# Editing a nanobody against a Lactococcus helix-turn-helix regulator

Our target is a helix-turn-helix transcriptional regulator from Lactococcus, or possibly one domain of it. The site spans several helices and their adjoining loops.

Here is the target: MHKNRLKEIRLEKGLTQKQLAQSLEVSPQMVLSWEKGLRNPKESTLEKIANALDVPVDYLTGKIYQIDLTVYEPSEDDIRAVKELIDNYFKKRKK

And here is our starting binder, a nanobody: EVQLVESGGGLVQPGGSLRLSCAASGRTFSAYVMGWFRQAPGKGRELVASISRKGKVTYYPDSVEGRFTISRDNAKRMVYLQMNSLRAEDTAVYYCAAGKIIDEDTPADYWGQGTQVTVSS

Computed backbone of the complex, before any changes:
Amino acid sequence: MHKNRLKEIRLEKGLTQKQLAQSLEVSPQMVLSWEKGLRNPKESTLEKIANALDVPVDYLTGKIYQIDLTVYEPSEDDIRAVKELIDNYFKKRKK
Amino acid sequence: EVQLVESGGGLVQPGGSLRLSCAASGRTFSAYVMGWFRQAPGKGRELVASISRKGKVTYYPDSVEGRFTISRDNAKRMVYLQMNSLRAEDTAVYYCAAGKIIDEDTPADYWGQGTQVTVSS
């Protein structure tokens, strides 16, 4: 697991280390150790973390990226507009 | 902007139960973590429950864990606090709060005006 992904996603979800730890029934120190890369959670633990954070395991491990628009309560027209903005940004960015 | 209005407070005997409600108005309710705080006379505000944006992660301090349950209904823009096995030390003004994060150390972005809960014989 990429160490920055856990902290980044936890903060995206508005959770403290203590809050996530309680949900996972681990110590806050364990969450900190995962985020710092001092300990690596095993596969079953990764699945529990992903479920608590409401993300796919692949997003947690850095294999994919996704943007959840649900919090904006978008219409279908909103979603279409955002997709166009994303496409336009990457067309102009140049790799 | 979010406005929060609490209700459901009152007088209850020790061992009793009470359910607090928090009605939210404004756009993007589902973008916020929600929580309940309480403040007893002469004391600081303390977090008693928080709930993630989609309701999957809840948090309770030891003082209320197992007795209090937070829930939310994003379609109705409501947050609830079920309080069971109430004790005299639970007497406080209870506040609903909203923020991008809810914890004991960071001020929430929005607060209700509070509802009084009194636990007394």
């Amino acid at each position: 697991m990429h160490k920055n992904r856990l902290k980044e996603i936890r903060l995206e979800k508005g959770l403290t280390q203590k809050q996530l730890a309680q949900s996972l029934e681990v110590s806050p120190q364990m969450v900190l150790s995962w985020e710092k890369g001092l300990r690596n959670p095993k596969e079953s633990t990764l699945e529990k973390i992903a479920n608590a954070l409401d993300v796919p395991v692949d997003y947690l491990t850095g294999k994919i990226y996704q943007i959840d628009l649900t919090v904006y309560e978008p219409s279908e027209d909103d979603i279409r507009a955002v997709k166009e903005l994303i496409d336009n940004y990457f067309k102009k960015r140049k790799k | 902007e979010v406005q929060l209005v609490e209700s459901g407070g009152g007088l209850v005997q020790p061992g009793g139960s009470l359910r607090l409600s928090c009605a939210a108005s404004g756009r993007t309710f589902s973008a916020y973590v929600m929580g309940w705080f309480r403040q007893a006379p002469g004391k600081g505000r303390e977090l008693v429950a928080s709930i993630s944006r989609k309701g999957k992660v809840t948090y309770y301090p030891d003082s209320v864990e197992g007795r209090f349950t937070i829930s939310r209904d994003n379609a109705k823009r409501m947050v609830y606090l079920q309080m069971n096995s109430l004790r005299a030390e639970d007497t406080a003004v209870y506040y609903c709060a909203a923020g991008k994060i809810i914890d004991e150390d960071t001020p929430a972005d929005y607060w209700g005006q509070g509802t009084q809960v009194t636990v007394s014989s």

We number each chain sequentially, without an antibody scheme. On the target, keep three patches in mind: E12 to S23, including the G14–T16 loop; N51 to D54; and T70 to E73. All the structures and binding effects we discuss are computed, and none is measured. Each step edits the best design so far, the current lead.

## I101F

We begin in CDR3 with I101F, which is predicted to be strongly deleterious. The isoleucine rests against target T16, whereas the phenylalanine variant cannot be placed reliably. A rigid ring may fit poorly here in the starting design.

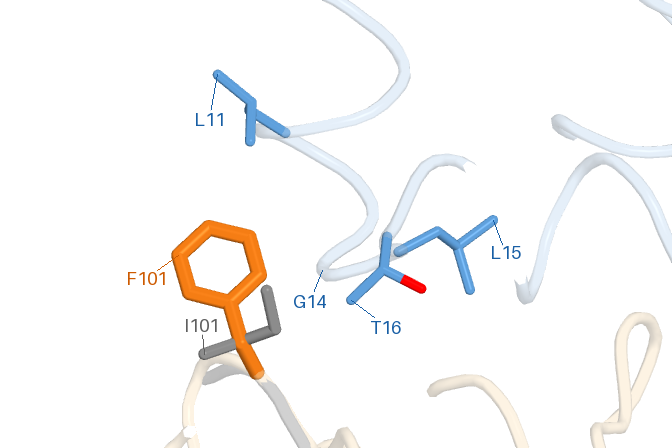
I101F is overlaid on the earlier pose near target G14 and T16, with the old side chain gray, the new one orange and target residues blue. Here and below, any dashes link polar atoms that lie close in one sampled model; the discussion ignores those that don't recur across predictions.

## A31G/V57L

A31G/V57L is predicted to be highly deleterious. In CDR1, A31 touches target V71, while V57 in CDR2 nestles against target L15, S23 and A52. The variant has no dependable pose. Losing a methyl group or crowding a snug patch could each be responsible.

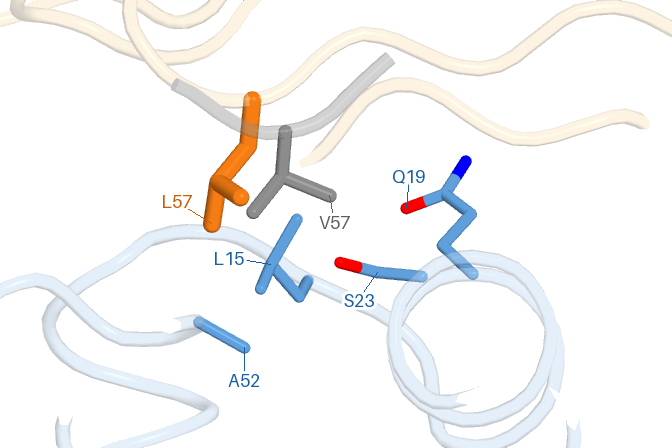
V57L appears beside target L15, S23 and A52.

## S50R

For S50R, in CDR2, the prediction is sharply deleterious. Serine only grazes target Q19, and with arginine the binding arrangement becomes uncertain. There may be too little room for a long, charged side chain.

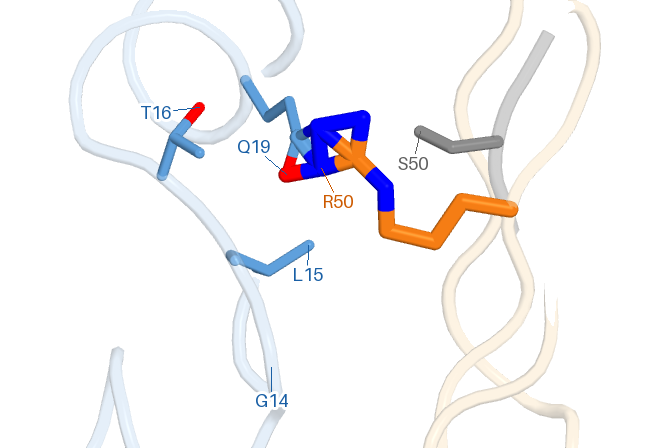
S50R is shown with target T16 and Q19.

## T28Y/I101R

T28Y/I101R is predicted to be beneficial and becomes the current lead. In CDR1, a threonine skimming target V71 and E73 gives way to a tyrosine lying against target Y72. Binder residue 101 shifts its contact from target T16 to G14. Aromatic packing or arginine's flexible reach could help, but we cannot divide the credit.

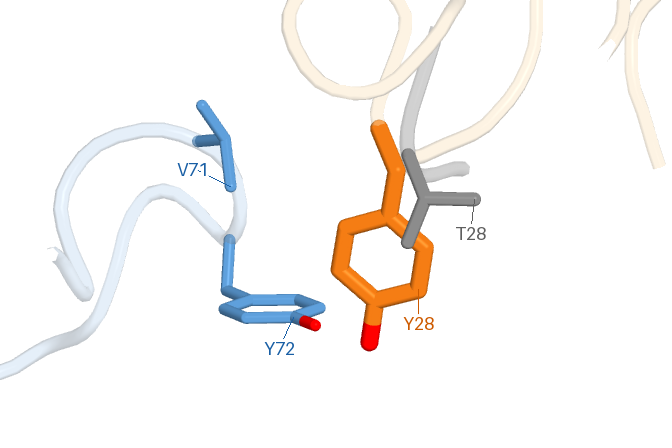
T28Y sits beside target V71 and Y72.

## S30P

S30P, in CDR1, is predicted to be neutral, so we keep serine. A glancing contact with target V71 gives way to proline packing against target E73, with no apparent net gain.

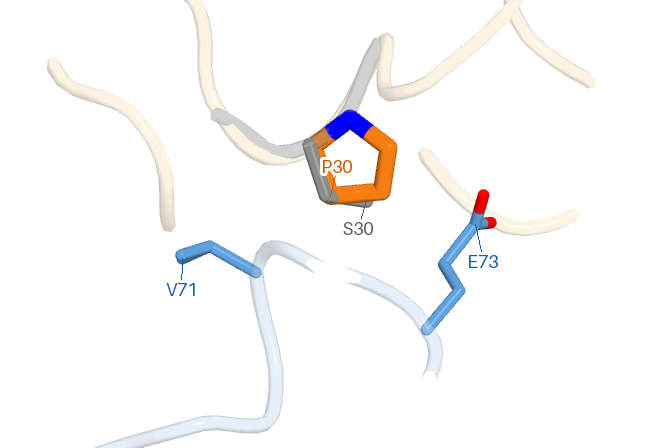
S30P is drawn with target V71 and E73.

## K54H/I102D

Together, K54H/I102D are predicted to be severely deleterious. In CDR2, K54 forms salt bridges with target D54 and D68; in CDR3, the I102 backbone hydrogen-bonds to target Q19. No convincing complex emerges afterward. Mostly uncharged histidine could forfeit those bridges, or aspartate could unsettle CDR3.

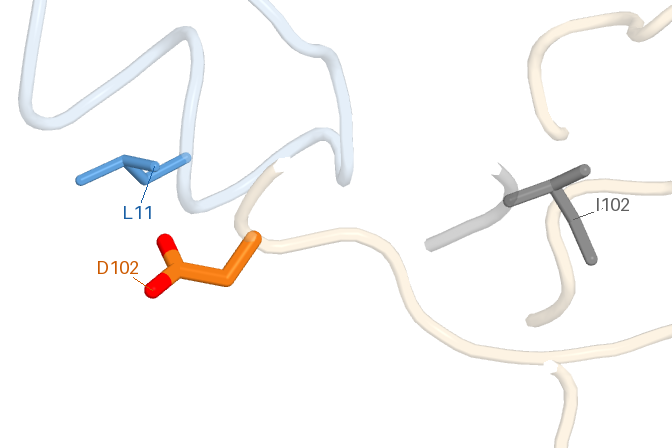
I102D is overlaid on the earlier pose near target L11.

## R53E

Reversing a CDR2 charge with R53E is predicted to make little difference, and arginine stays. It hydrogen-bonds to the backbone of target E12 and K13 and leans on K13, which glutamate merely brushes. Binder R77 also loses its salt bridge to target E73. These contacts seem more dispensable than they look.

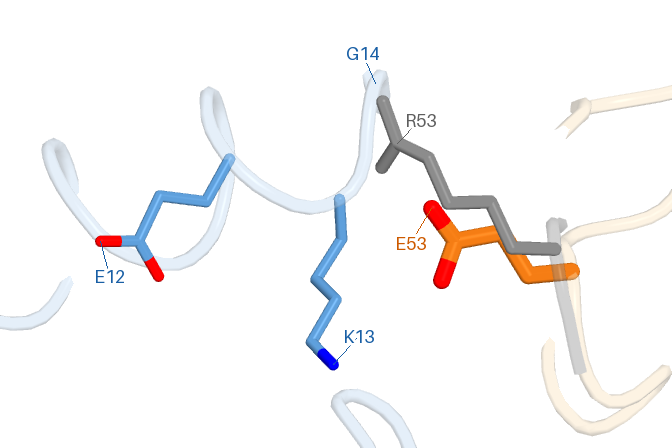
R53E faces target E12, K13 and G14.

## T58L/E104Y

T58L/E104Y is predicted to be strongly deleterious. T58 in CDR2 lightly touches target Q19, Q22 and S23, and E104 in CDR3 just reaches target K18. The variant finds no reliable placement, which such faint contacts do not explain.

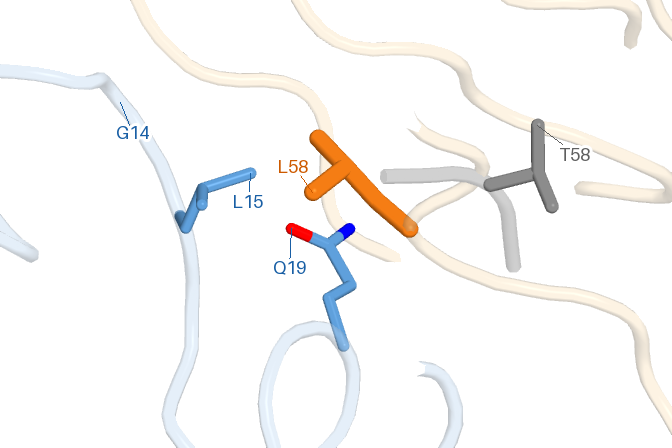
T58L is overlaid on the earlier pose beside target G14, L15 and Q19.

## S50V

The prediction for S50V is beneficial, and we carry it forward. Valine, like serine, hardly meets target Q19, so the contacts offer no explanation. Perhaps a compact hydrophobic group supports CDR2 where arginine would crowd it.

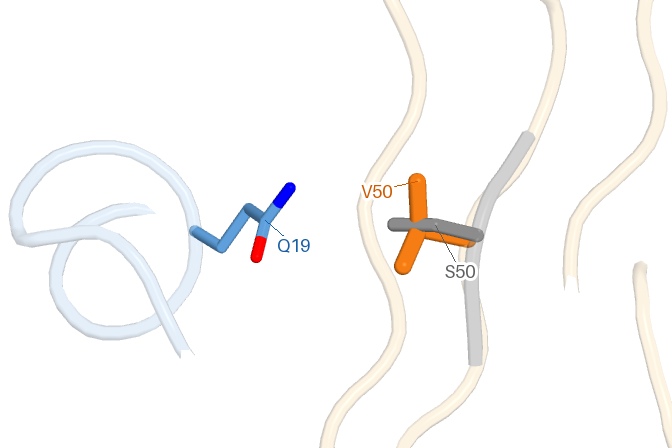
S50V is shown near target Q19.

## S30F/V50L

S30F/V50L is predicted to be deleterious. Both binder positions go from marginal contact to packing, F30 against target E73 and L50 against target Q19. The binder's Y28 backbone also gains a hydrogen bond to target E73. The added bulk may cost more than these contacts return, and the current lead stands.

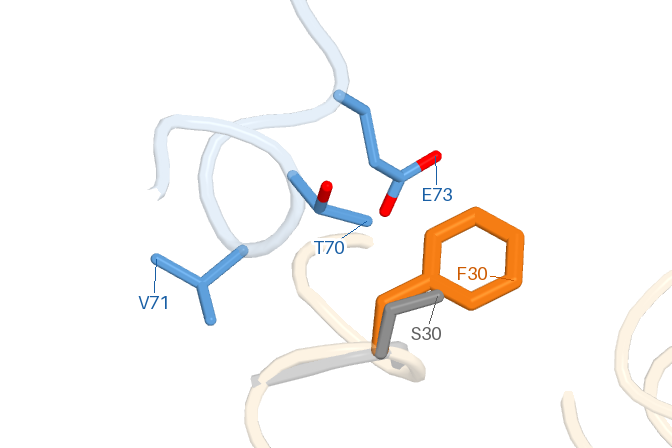
S30F appears with target T70, V71 and E73.

## Y28R/D103Q

Y28R/D103Q comes out neutral in the prediction and is set aside. Binder residue 28 trades its packing against target Y72 for light contact along V71 to E73. In CDR3, glutamine rests on target T16 as aspartate does, suggesting that this contact needs no charge.

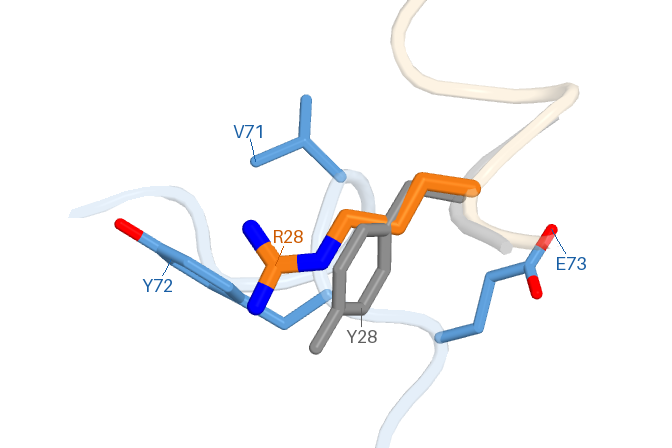
Y28R is drawn beside target V71, Y72 and E73.

## Y59R

Y59R, in CDR2, is predicted to be highly deleterious. Tyrosine lies across target K18, Q19 and Q22 and hydrogen-bonds to K18; with arginine, the pose is unresolved. The edit probably sacrifices a broad packing surface while bringing positive charge toward that lysine.

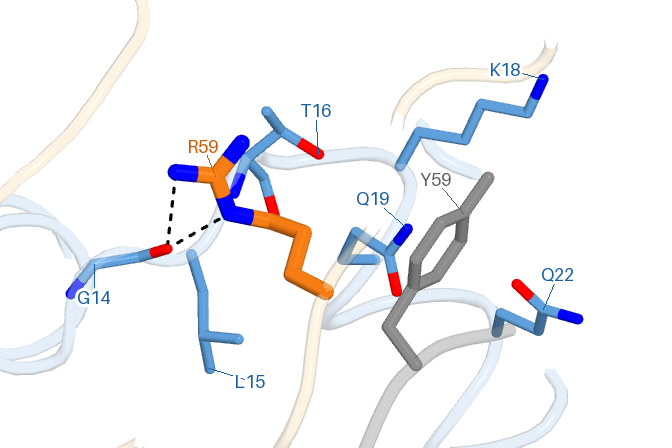
Y59R is shown with target K18, Q19 and Q22.

## V57D

A large deleterious effect is predicted for V57D. Valine fits against target L15, S23 and A52, while aspartate leaves no trustworthy pose. Burying a carboxylate on this largely nonpolar patch would probably strip away its water without compensation.

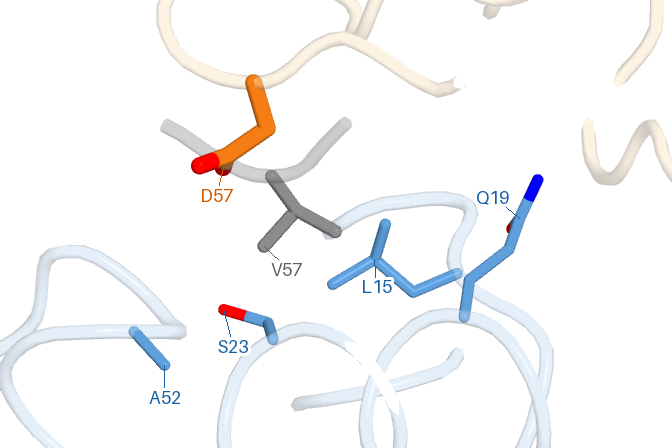
V57D sits among target L15, S23 and A52.

## S30R/K54S

S30R/K54S is predicted to be beneficial, and both edits enter the current lead. Binder R30, like the serine before it, only skirts target T70, V71 and E73. Binder S54 still packs against target D54, but without lysine's salt bridge. Arginine might feel a distant attraction to target E73, though the contacts do not explain the gain and neither edit is tested alone.

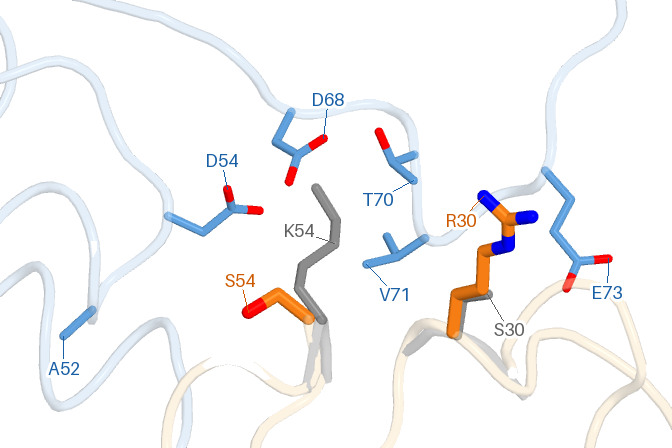
K54S and S30R appear with target D54, D68 and T70 to E73.

## Y28G

Y28G is predicted to be neutral, so tyrosine remains. Glycine exchanges packing against target Y72 for a backbone hydrogen bond to target E73, while binder R53 stops packing against target K13. The ring appears optional here.

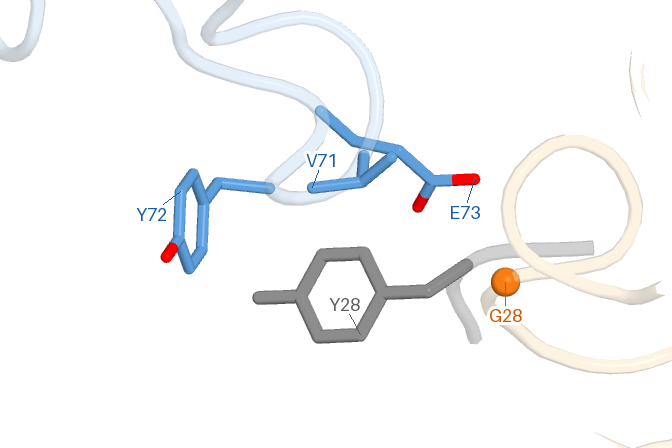
Y28G is shown beside target V71, Y72 and E73.

## K100L/R101Y

In CDR3, K100L/R101Y is predicted to be deleterious. Binder residue 100 scarcely touches target G14 either way. Tyrosine keeps residue 101's contact with G14 and adds packing against target L11, plus a hydrogen bond to its backbone. Those gains do not explain the decline; losing two positive charges might.

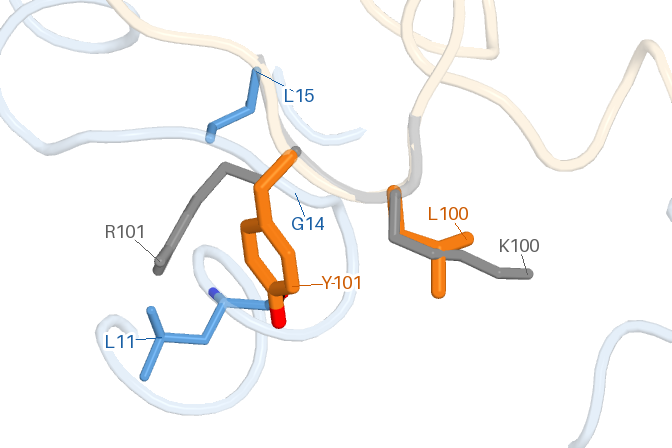
R101Y and K100L are drawn with target L11, G14 and L15.

## R53W/R101H

For R53W/R101H, the predicted effect is deleterious. Binder R53 hydrogen-bonds to the backbone of target E12 and leans on K13, whereas tryptophan holds no consistent contact. Binder H101 retains the packing against target G14. Tryptophan's bulk or histidine's weaker charge could be the cause.

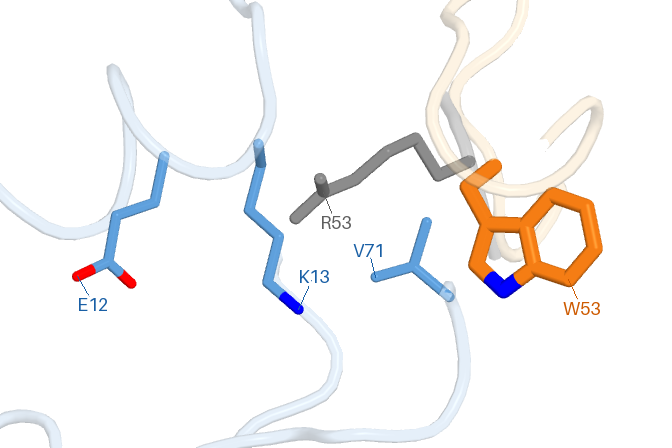
R53W appears near target E12, K13 and V71.

## V33Q/R101Y

V33Q/R101Y is predicted to be severely deleterious. V33 in CDR1 and R101 in CDR3 both press against target G14, and the variant cannot be positioned with confidence. R101Y fares less badly alongside K100L, which casts suspicion on the longer, polar glutamine without isolating it.

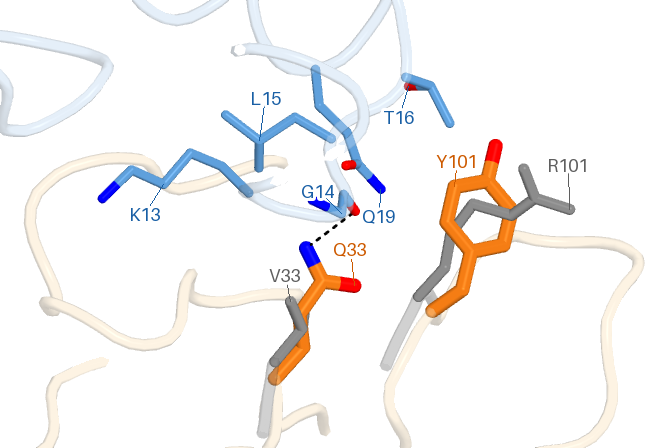
V33Q and R101Y are shown with target K13 to T16 and Q19.

## R53M

R53M is predicted to be neutral and is not retained. Methionine keeps the packing against target K13, dropping both the hydrogen bond to target E12's backbone and the positive charge near K13. Loss and relief may roughly cancel.

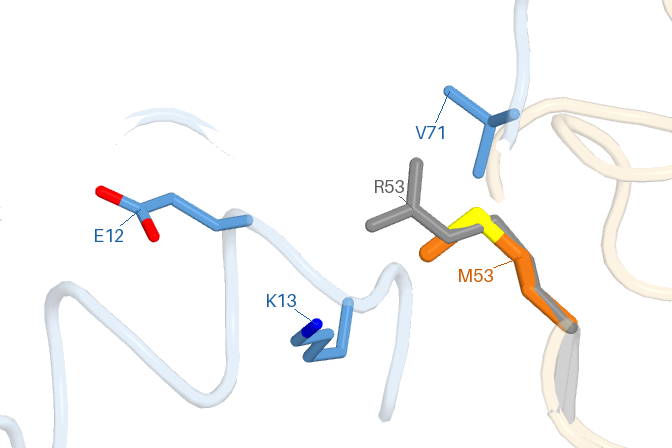
R53M sits beside target E12, K13 and V71.

## The design with T28Y/S30R/S50V/K54S/I101R

Our overall best carries T28Y/I101R, S50V and S30R/K54S, together predicted to be strongly beneficial relative to the start.

Its sequence is: EVQLVESGGGLVQPGGSLRLSCAASGRYFRAYVMGWFRQAPGKGRELVAVISRSGKVTYYPDSVEGRFTISRDNAKRMVYLQMNSLRAEDTAVYYCAAGKRIDEDTPADYWGQGTQVTVSS

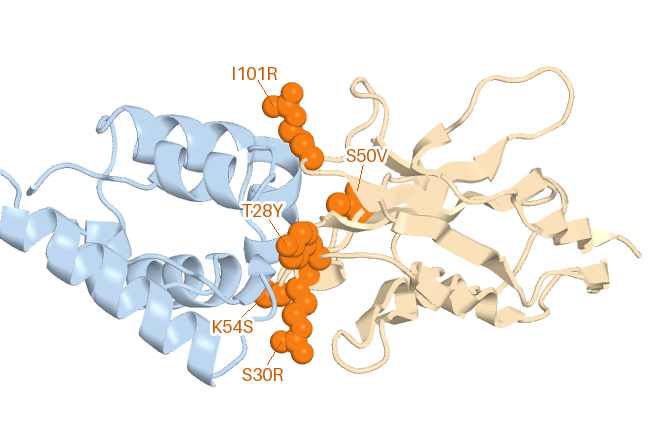
The whole complex shows the target in pale blue, the binder in pale orange and the changed side chains as orange spheres.

So what does this target want? The predictions most clearly favor a compact hydrophobic residue at binder position 57, against target L15 and A52, and tyrosine at 59, across target K18, Q19 and Q22. They favor valine at 50. Paired edits more tentatively support small nonpolar residues at 31 and 33, arginine at 30 and 101, and serine at 54.

In the confidently modelled final interface, the binder's Y60 and I102 backbones hydrogen-bond to target Q22 and Q19. Binder K56, R77 and E104 form salt bridges with target D54, E73 and K18, respectively. Binder positions 28 and 53 tolerate quite different side chains.

The predictions disfavor arginine at binder positions 50 and 59 and aspartate at 57. They also warn against adding bulk just to collect contacts, since a design can touch more of this target and still be expected to bind less well.